# Fitting a nanobody to a metallophosphoesterase

How can a binder cover exposed hydrophobic side chains while satisfying the polar backbone beside them? That was the problem at this site on a metallophosphoesterase from Bacillus sp. MUM 116, where beta strands meet a helical patch. Every structure and binding verdict here came from computation rather than experiment.

The target sequence: MMIDPNQIFEQSKDVIVSNMGQEKVMLSIANGRYYNLGELGGDIWELLCEPKTINQLISELLEVYDVDRVQCEQQVSTFLRHLFEEQLIKFS

The starting nanobody: EVQLVESGGGLVQAGDSLRLSCTASGRLTSRVVMAWFRQAPGKEREFVSVILTSSGLTDYADSVRGRFSISADSAKNTVYLQMNSLKPEDTAVYYCAVDDIRENNFMTDFDDLEHWGQGTQVTVSS

Predicted starting complex, target first:
Amino acid sequence: MMIDPNQIFEQSKDVIVSNMGQEKVMLSIANGRYYNLGELGGDIWELLCEPKTINQLISELLEVYDVDRVQCEQQVSTFLRHLFEEQLIKFS
Amino acid sequence: EVQLVESGGGLVQAGDSLRLSCTASGRLTSRVVMAWFRQAPGKEREFVSVILTSSGLTDYADSVRGRFSISADSAKNTVYLQMNSLKPEDTAVYYCAVDDIRENNFMTDFDDLEHWGQGTQVTVSS
């Protein structure tokens, strides 16, 4: 786990997004890939419509999902790393 | 198993237009990525255009942006590529590819889509 709790994340600008029911699918021509964020990843993406820290994301997700904080933190941390590595989100 | 049949290729002159079709047989969901690629002799296959059928979102390689247009008719399981203002460098075998988007795959390379057609030749003479 290497996410700075004070680091603010935001969506990258050049990402094309489509809704598939409650899931989000994203296209990146630059990366030559498409991404299925799933339902959780889609919710994280929507929350990042405003720049947020990881703790803000966790707190908001715990209002919706019935999971403990440690489990939520692990899942959010993993997903943020994936999004950042693919340049779908960036530091603010 | 899904099978793809491309059609509409041919020999045309520079400046002409051509419309390719790709029809999928077999079972696809409403959650489909459909794409066109092309491969000129002696070159690697390159991405041309993509559409997400559920939303109609599209994108294009820079080399064709503004000249090519992708569309889909989901009722017919068919994707079209309208190619306008054709140039000799557009000469290639054009391939259709499709992927049924699944929840368990975070990312998929466009070069690794699940089903591919046999291709249709487009030749643009000067």

Numbering runs sequentially along each chain, without an antibody scheme. The binder's CDR2 lay over target I16, S18 and L27, while CDR3 followed the target backbone from G32 to N36. A script chose the substitutions, always in the binder, and made them in the best design so far, the parent sequence.

Trial 1. D59G, D99E and F110V altered residues touching target I16 and I29, Y34, and the L27–Y34 stretch, respectively. The variant was predicted to underperform the parent sequence badly. V110 kept the backbone hydrogen bond to G32 but lost L27, I29 and Y34, and G59 barely reached the target. Lost hydrophobic coverage was a likely cause.

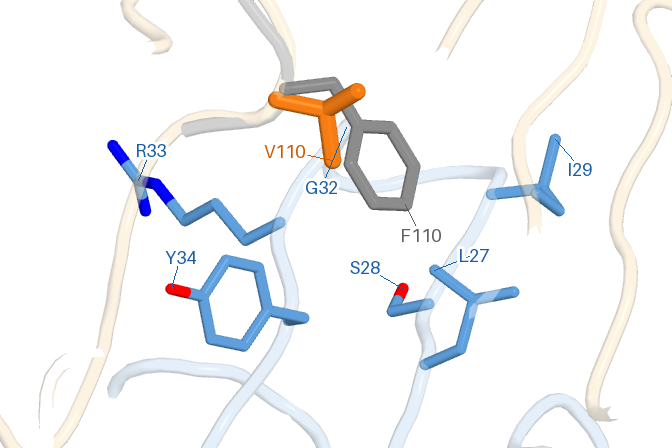
F110V beside target L27, I29, G32 and Y34, with the old side chain gray, the new one orange and the target blue. Each close-up shows one of several predicted models, with close polar atoms joined by dashes; the discussion ignores those that don't recur across predictions.

Trial 2. R31S replaced an arginine that touched target M20 and formed a salt bridge with E23; L57V shortened a leucine lying on I16, V17 and S18. My read of the prediction: probably no real difference in affinity. The salt bridge and V17 contact disappeared, but binder N104 gained a hydrogen bond to Y34, perhaps compensating.

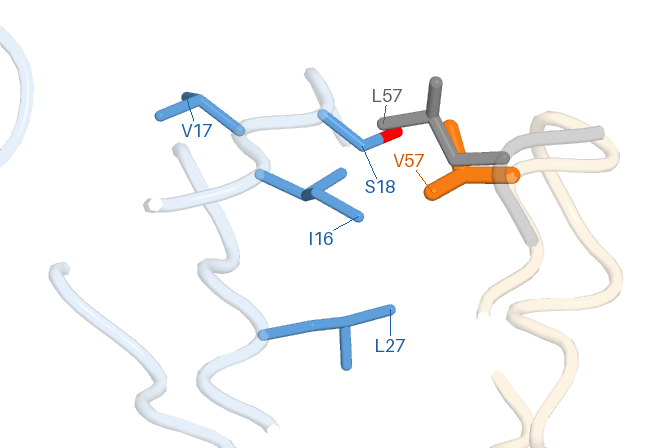
L57V with target I16, V17 and S18.

Trial 3. L57V was paired with D99E, which lengthened an acid hydrogen-bonded to target Y34. Modelled association seemed to improve, and this became the parent sequence. E99 kept the bond, while V57 only grazed the target. Binder E103 no longer sat close to target E23, so reduced repulsion may have helped.

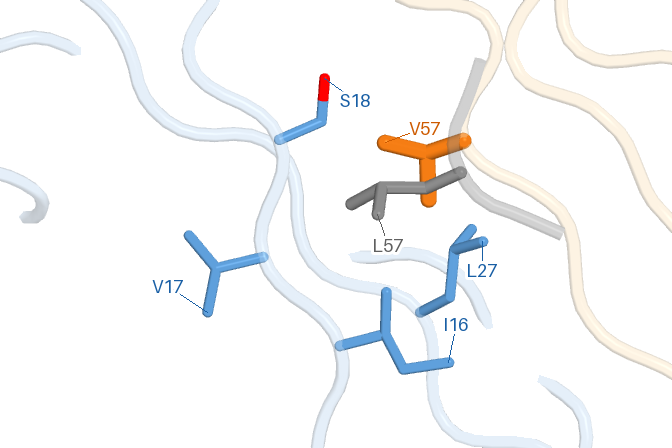
L57V with target I16, S18 and L27.

Trial 4. L52I and L113M changed leucines resting on target L27 and Y34; D100E and E103P changed acids skimming Y34 and N36. The computed result was a loss in affinity. I52 added S18 and V25, but M113 left the target and binder R102 lost its backbone bond to Y34. Weaker support around that tyrosine may have outweighed the gains.

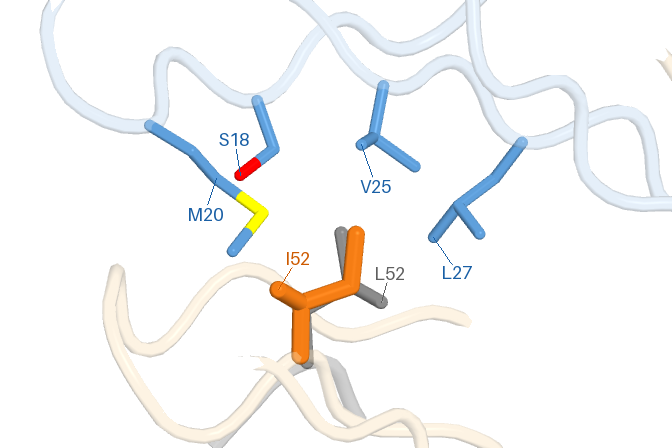
L52I with target S18, V25 and L27.

Trial 5. V33E and E103R changed residues on target Y34 and near N36, while F106Y added a hydroxyl to the ring nestled among Y35, F79, H82 and L83. This binder was predicted to fall far below the parent sequence. No reliable pose emerged, though putting polar groups into two hydrophobic contacts could have been costly.

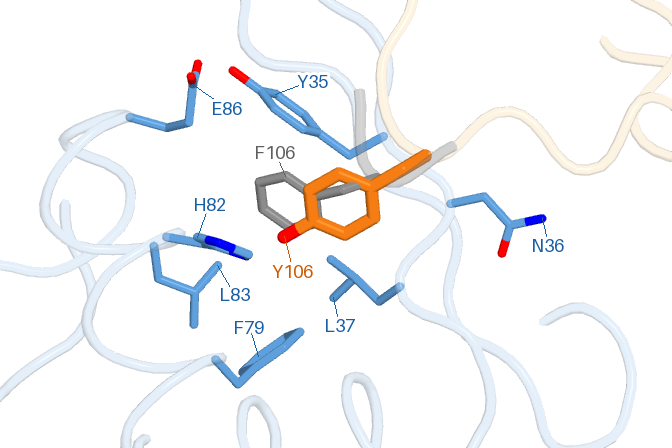
F106Y with target Y35, F79, H82 and L83.

Trial 6. V57H and E103Y put rings where the binder had brushed target I16, S18 and L27, and N36. The model pointed to a probable loss in affinity. H57 lay against I16 and S18, and Y103 against E23 and N36, with a backbone bond to the latter. However, binder R31 lost its salt bridge to E23, possibly displaced by the tyrosine.

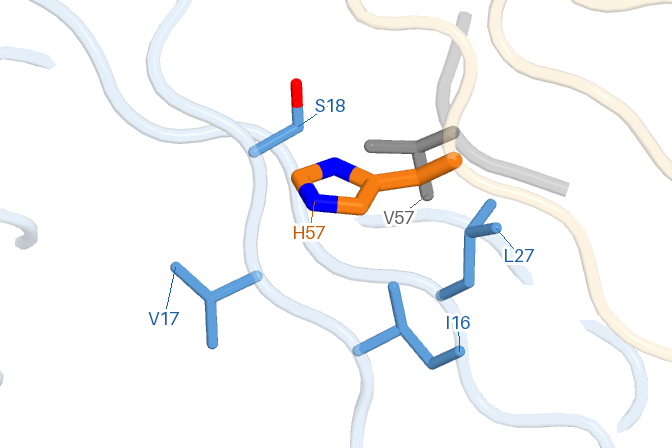
V57H with target I16 and S18.

Trial 7. V33I and E99D both altered residues contacting target Y34. Predicted association seemed to hold. Both still touched the ring and D99 kept the hydrogen bond, although binder R102's backbone bond to Y34 went. Either acid apparently suited the tyrosine's hydroxyl.

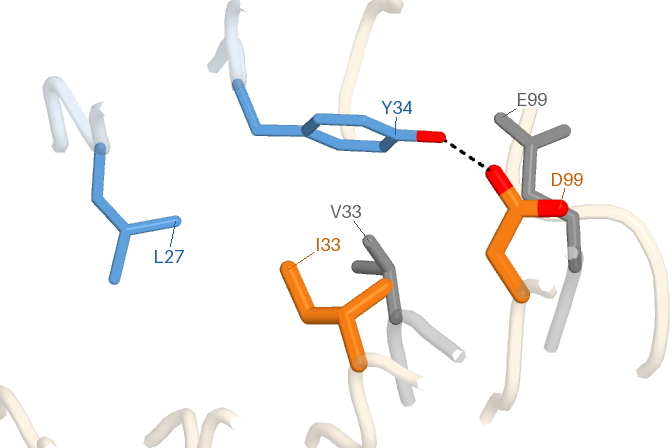
E99D and V33I with target L27 and Y34.

Trial 8. D100K and T108I changed residues beside target Y34; F106W and F110Y enlarged the rings at the helical patch and on L27. The calculation gave a large loss in affinity. The new rings kept their backbone bonds, and W106 added L37. Y110 traded L27 for I29 and hydrogen-bonded to R33's backbone. Losing L27 may have hurt, as may binder E103's renewed approach to E23.

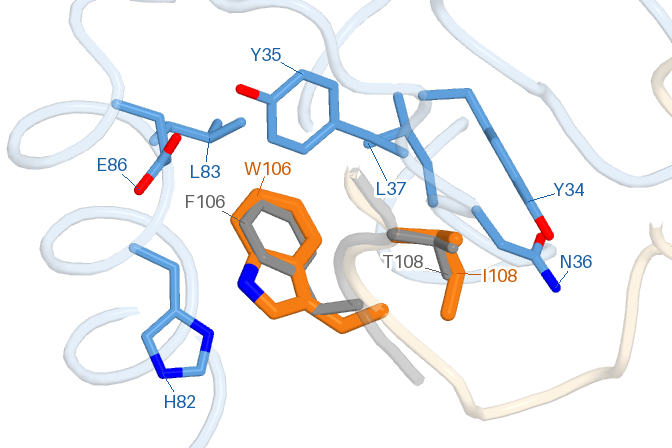
F106W and T108I with target Y34, Y35, L37 and H82.

Trial 9. R31F and E99R replaced the partners of target E23 and Y34. I101V trimmed a side chain on M20, V25 and Y34, and R102K changed a residue whose backbone bonded to Y34 and N36. The variant was predicted to trail the parent sequence by far. Without a trustworthy pose, the removed salt bridge and reversed charge at 99 were only suspects.

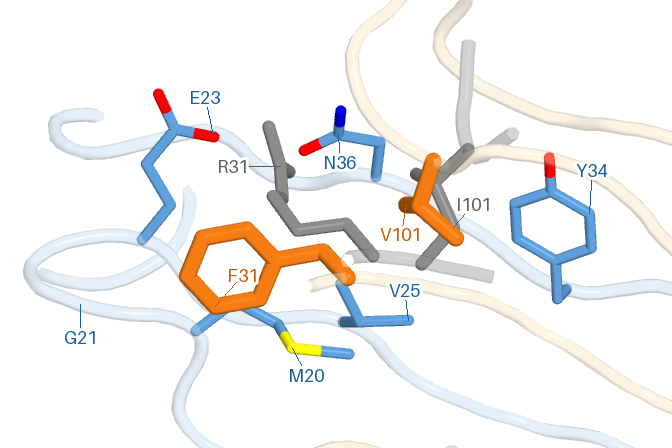
I101V and R31F with target M20, E23, V25 and Y34.

Trial 10. R102P, E103L, F110N and L113M altered residues along target Y34 and N36, including the ring covering L27. My reading of the model: probably a steep drop in affinity. The binder could not be placed confidently. Proline lacks a backbone NH and asparagine is a poor substitute for a hydrophobic ring, so either might have contributed.

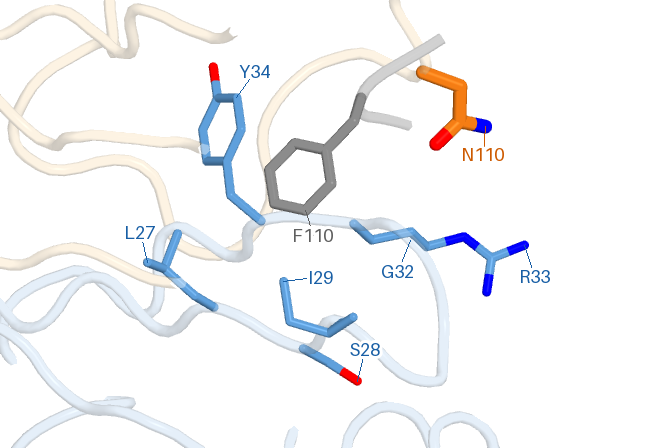
F110N, laid onto the earlier design's pose, with target L27, G32 and Y34.

Trial 11. V33I enlarged the valine on target Y34, and E103P replaced the acid grazing N36. Computed association appeared unchanged, so the parent sequence stayed. Both positions kept their contacts, and binder F110 picked up I29. Position 103 seemed peripheral enough to accept proline.

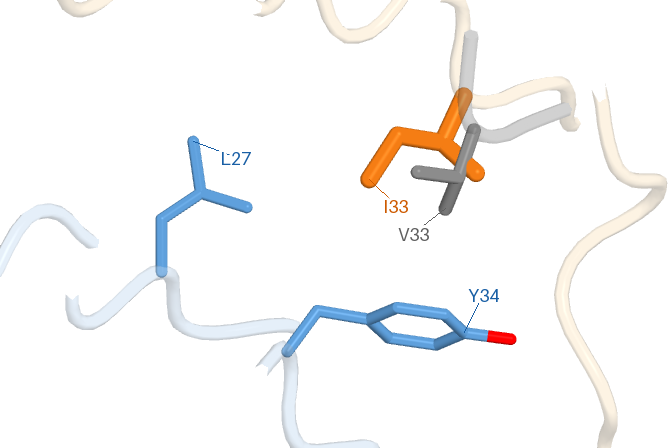
V33I with target L27 and Y34.

Trial 12. V57F and D100L introduced larger hydrophobic groups where the binder had lightly touched target I16, S18 and L27, and Y34. Predicted affinity fell sharply. F57 lay on I16 and V17, L100 gained nothing, and binder E103 approached E23 again. As with histidine, a ring at 57 may have been too bulky.

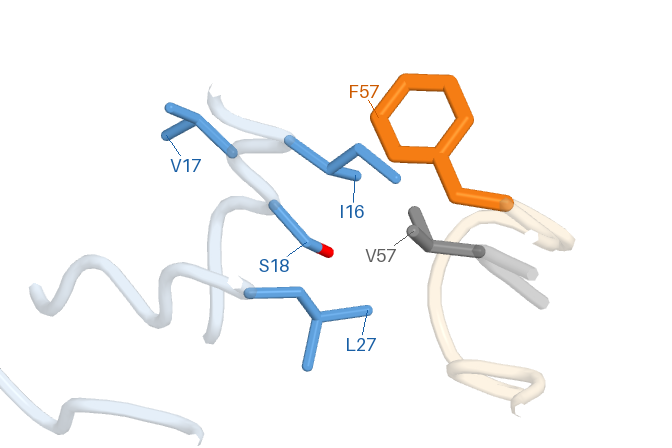
V57F with target I16, V17 and S18.

Trial 13. L52F and S54R enlarged residues by target L27 and M20. R102F changed a backbone partner of Y34 and N36, and D109V removed the acid paired with R33. This binder was expected to perform far worse than the parent sequence. No dependable pose was found; crowding at CDR2 was one untested explanation.

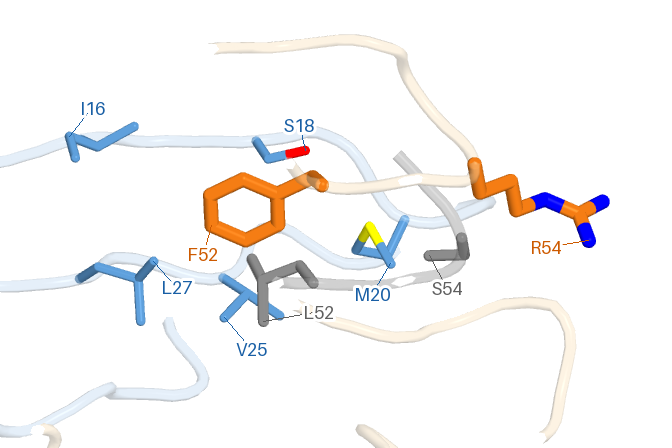
L52F and S54R with target S18, M20 and L27.

Trial 14. V33L and T108E changed residues on target Y34, and V57A shrank the valine near I16, S18 and L27. The prediction read as a probable loss in affinity. L33 and E108 kept their contacts, but A57 only brushed I16, and binder F110 and L113 both left Y34. Uncovering that ring was a plausible cost.

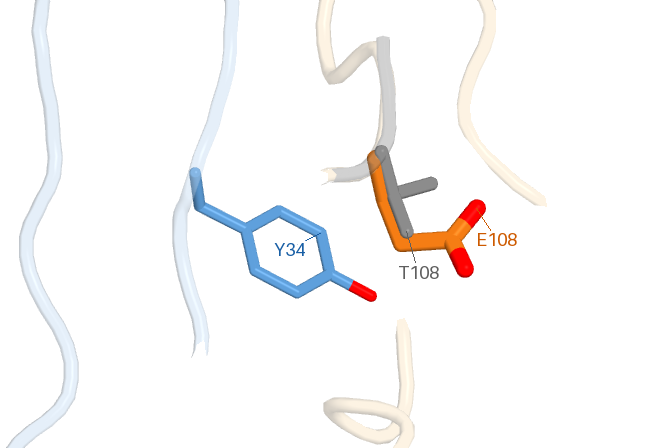
T108E with target Y34.

Trial 15. L52V shortened the leucine on target L27, while S55T and E99D altered the hydrogen-bond partners of S18 and Y34. Association appeared stronger in the model, making this the parent sequence. Both bonds survived, and V52 touched S18 and M20 as well as L27. Compact, branched side chains may have seated CDR2 better.

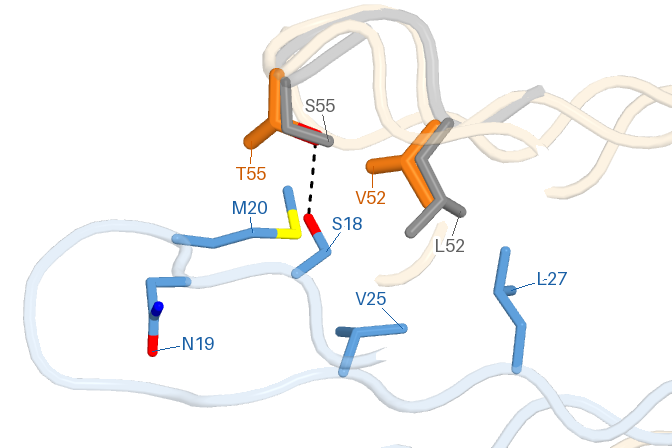
L52V and S55T with target S18, M20 and L27.

Trial 16. T58S, D100E and N105K changed residues skimming target I16 and L27, Y34, and N36; D109R reversed the charge in the salt bridge to R33. The computed verdict was a gain in affinity, and all four were carried forward. R109 lay against R33 despite their like charges, while binder V50 gained L27 and F110 gained S28. Arginines can stack, but the contacts did not single out a cause.

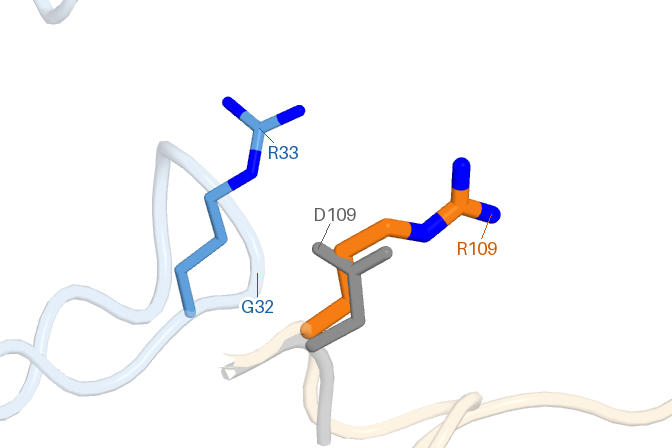
D109R with target G32 and R33.

Trial 17. F106W enlarged the ring at the target's helical patch, M107G removed a side chain on R33 and Y35, and R109P replaced R33's neighbour. The variant was predicted to underperform the parent sequence. W106 added L37, E86 and L88 but lost the backbone bond to N36. G107 bonded to R33 but left Y35, and P109 still touched R33. The extra reach apparently did not repay the losses.

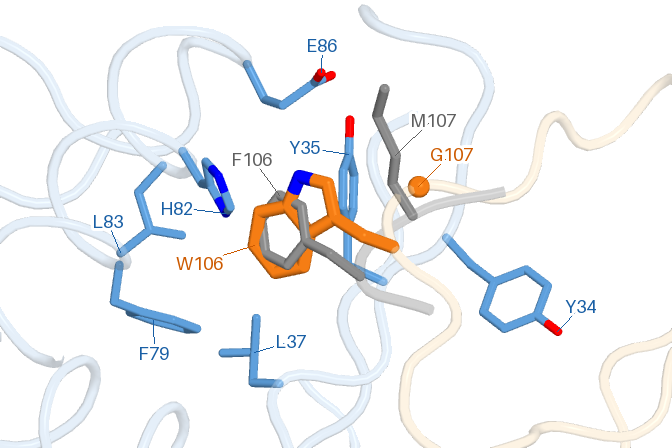
F106W and M107G with target Y35, L37, F79 and H82.

Trial 18. T55M replaced the hydroxyl bonded to target S18; S58M and K105N changed residues grazing I16 and L27, and N36. My read of the calculation: probably much weaker binding. M55 touched N19 and lost the hydrogen bond, while binder V50 left L27 and V52 left M20. CDR2 had probably loosened.

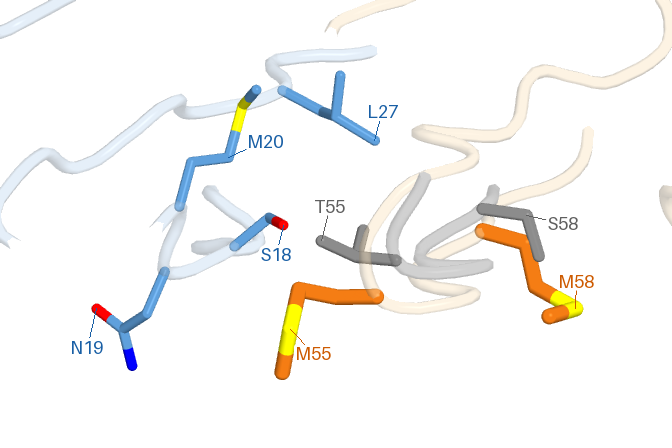
T55M and S58M with target S18, N19 and L27.

Trial 19. E100L and T108N changed residues beside target Y34, and F110G removed the ring spanning L27 to Y34. Modelled association seemed to deteriorate severely. No convincing pose remained, consistent with the other trials that replaced F110, though none changed it alone.

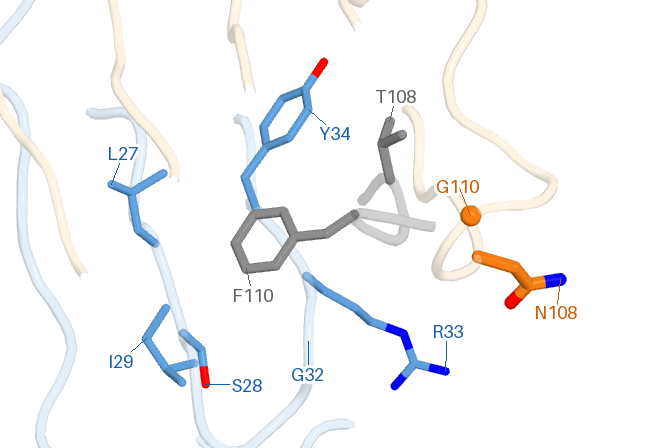
F110G and T108N, laid onto the earlier design's pose, with target L27, I29 and Y34.

The best design came from trial 16 and was predicted to bind far better than the start, with a confidently modelled interface. It carried L52V, S55T, L57V, T58S, D100E, N105K and D109R, with position 99 back at aspartate.

The final sequence: EVQLVESGGGLVQAGDSLRLSCTASGRLTSRVVMAWFRQAPGKEREFVSVIVTSTGVSDYADSVRGRFSISADSAKNTVYLQMNSLKPEDTAVYYCAVDEIRENKFMTRFDDLEHWGQGTQVTVSS

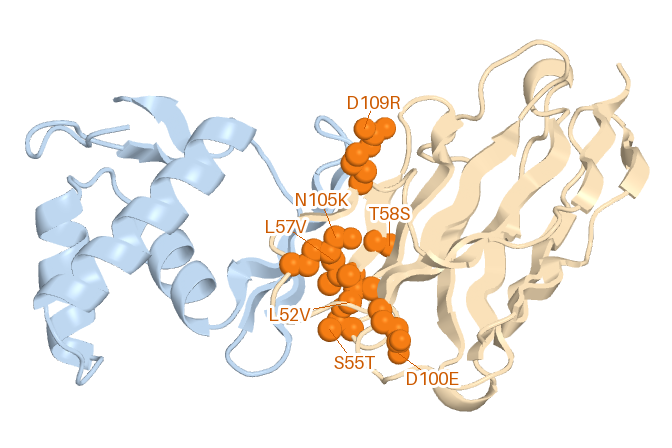
The final complex, with the target pale blue, the binder pale orange and side chains that differ from the start as orange spheres.

For this target, the predictions favored a CDR3 that paired its backbone with target G32, Y34 and N36, anchored by binder F106 at the helical patch and F110 over L27, I29 and Y34. They favored surrounding target Y34 with an acid at binder position 99 and hydrophobic groups at 33 and 101. In CDR2, they preferred valines at 52 and 57 and a small hydroxyl side chain at 55 for target S18. The salt bridges to target E23 and R33 appeared negotiable.

The predictions argued against replacing either phenylalanine, putting rings at 52 or 57, or giving up the hydrogen bond at 55. Every trial combined substitutions, so these preferences remain inferences.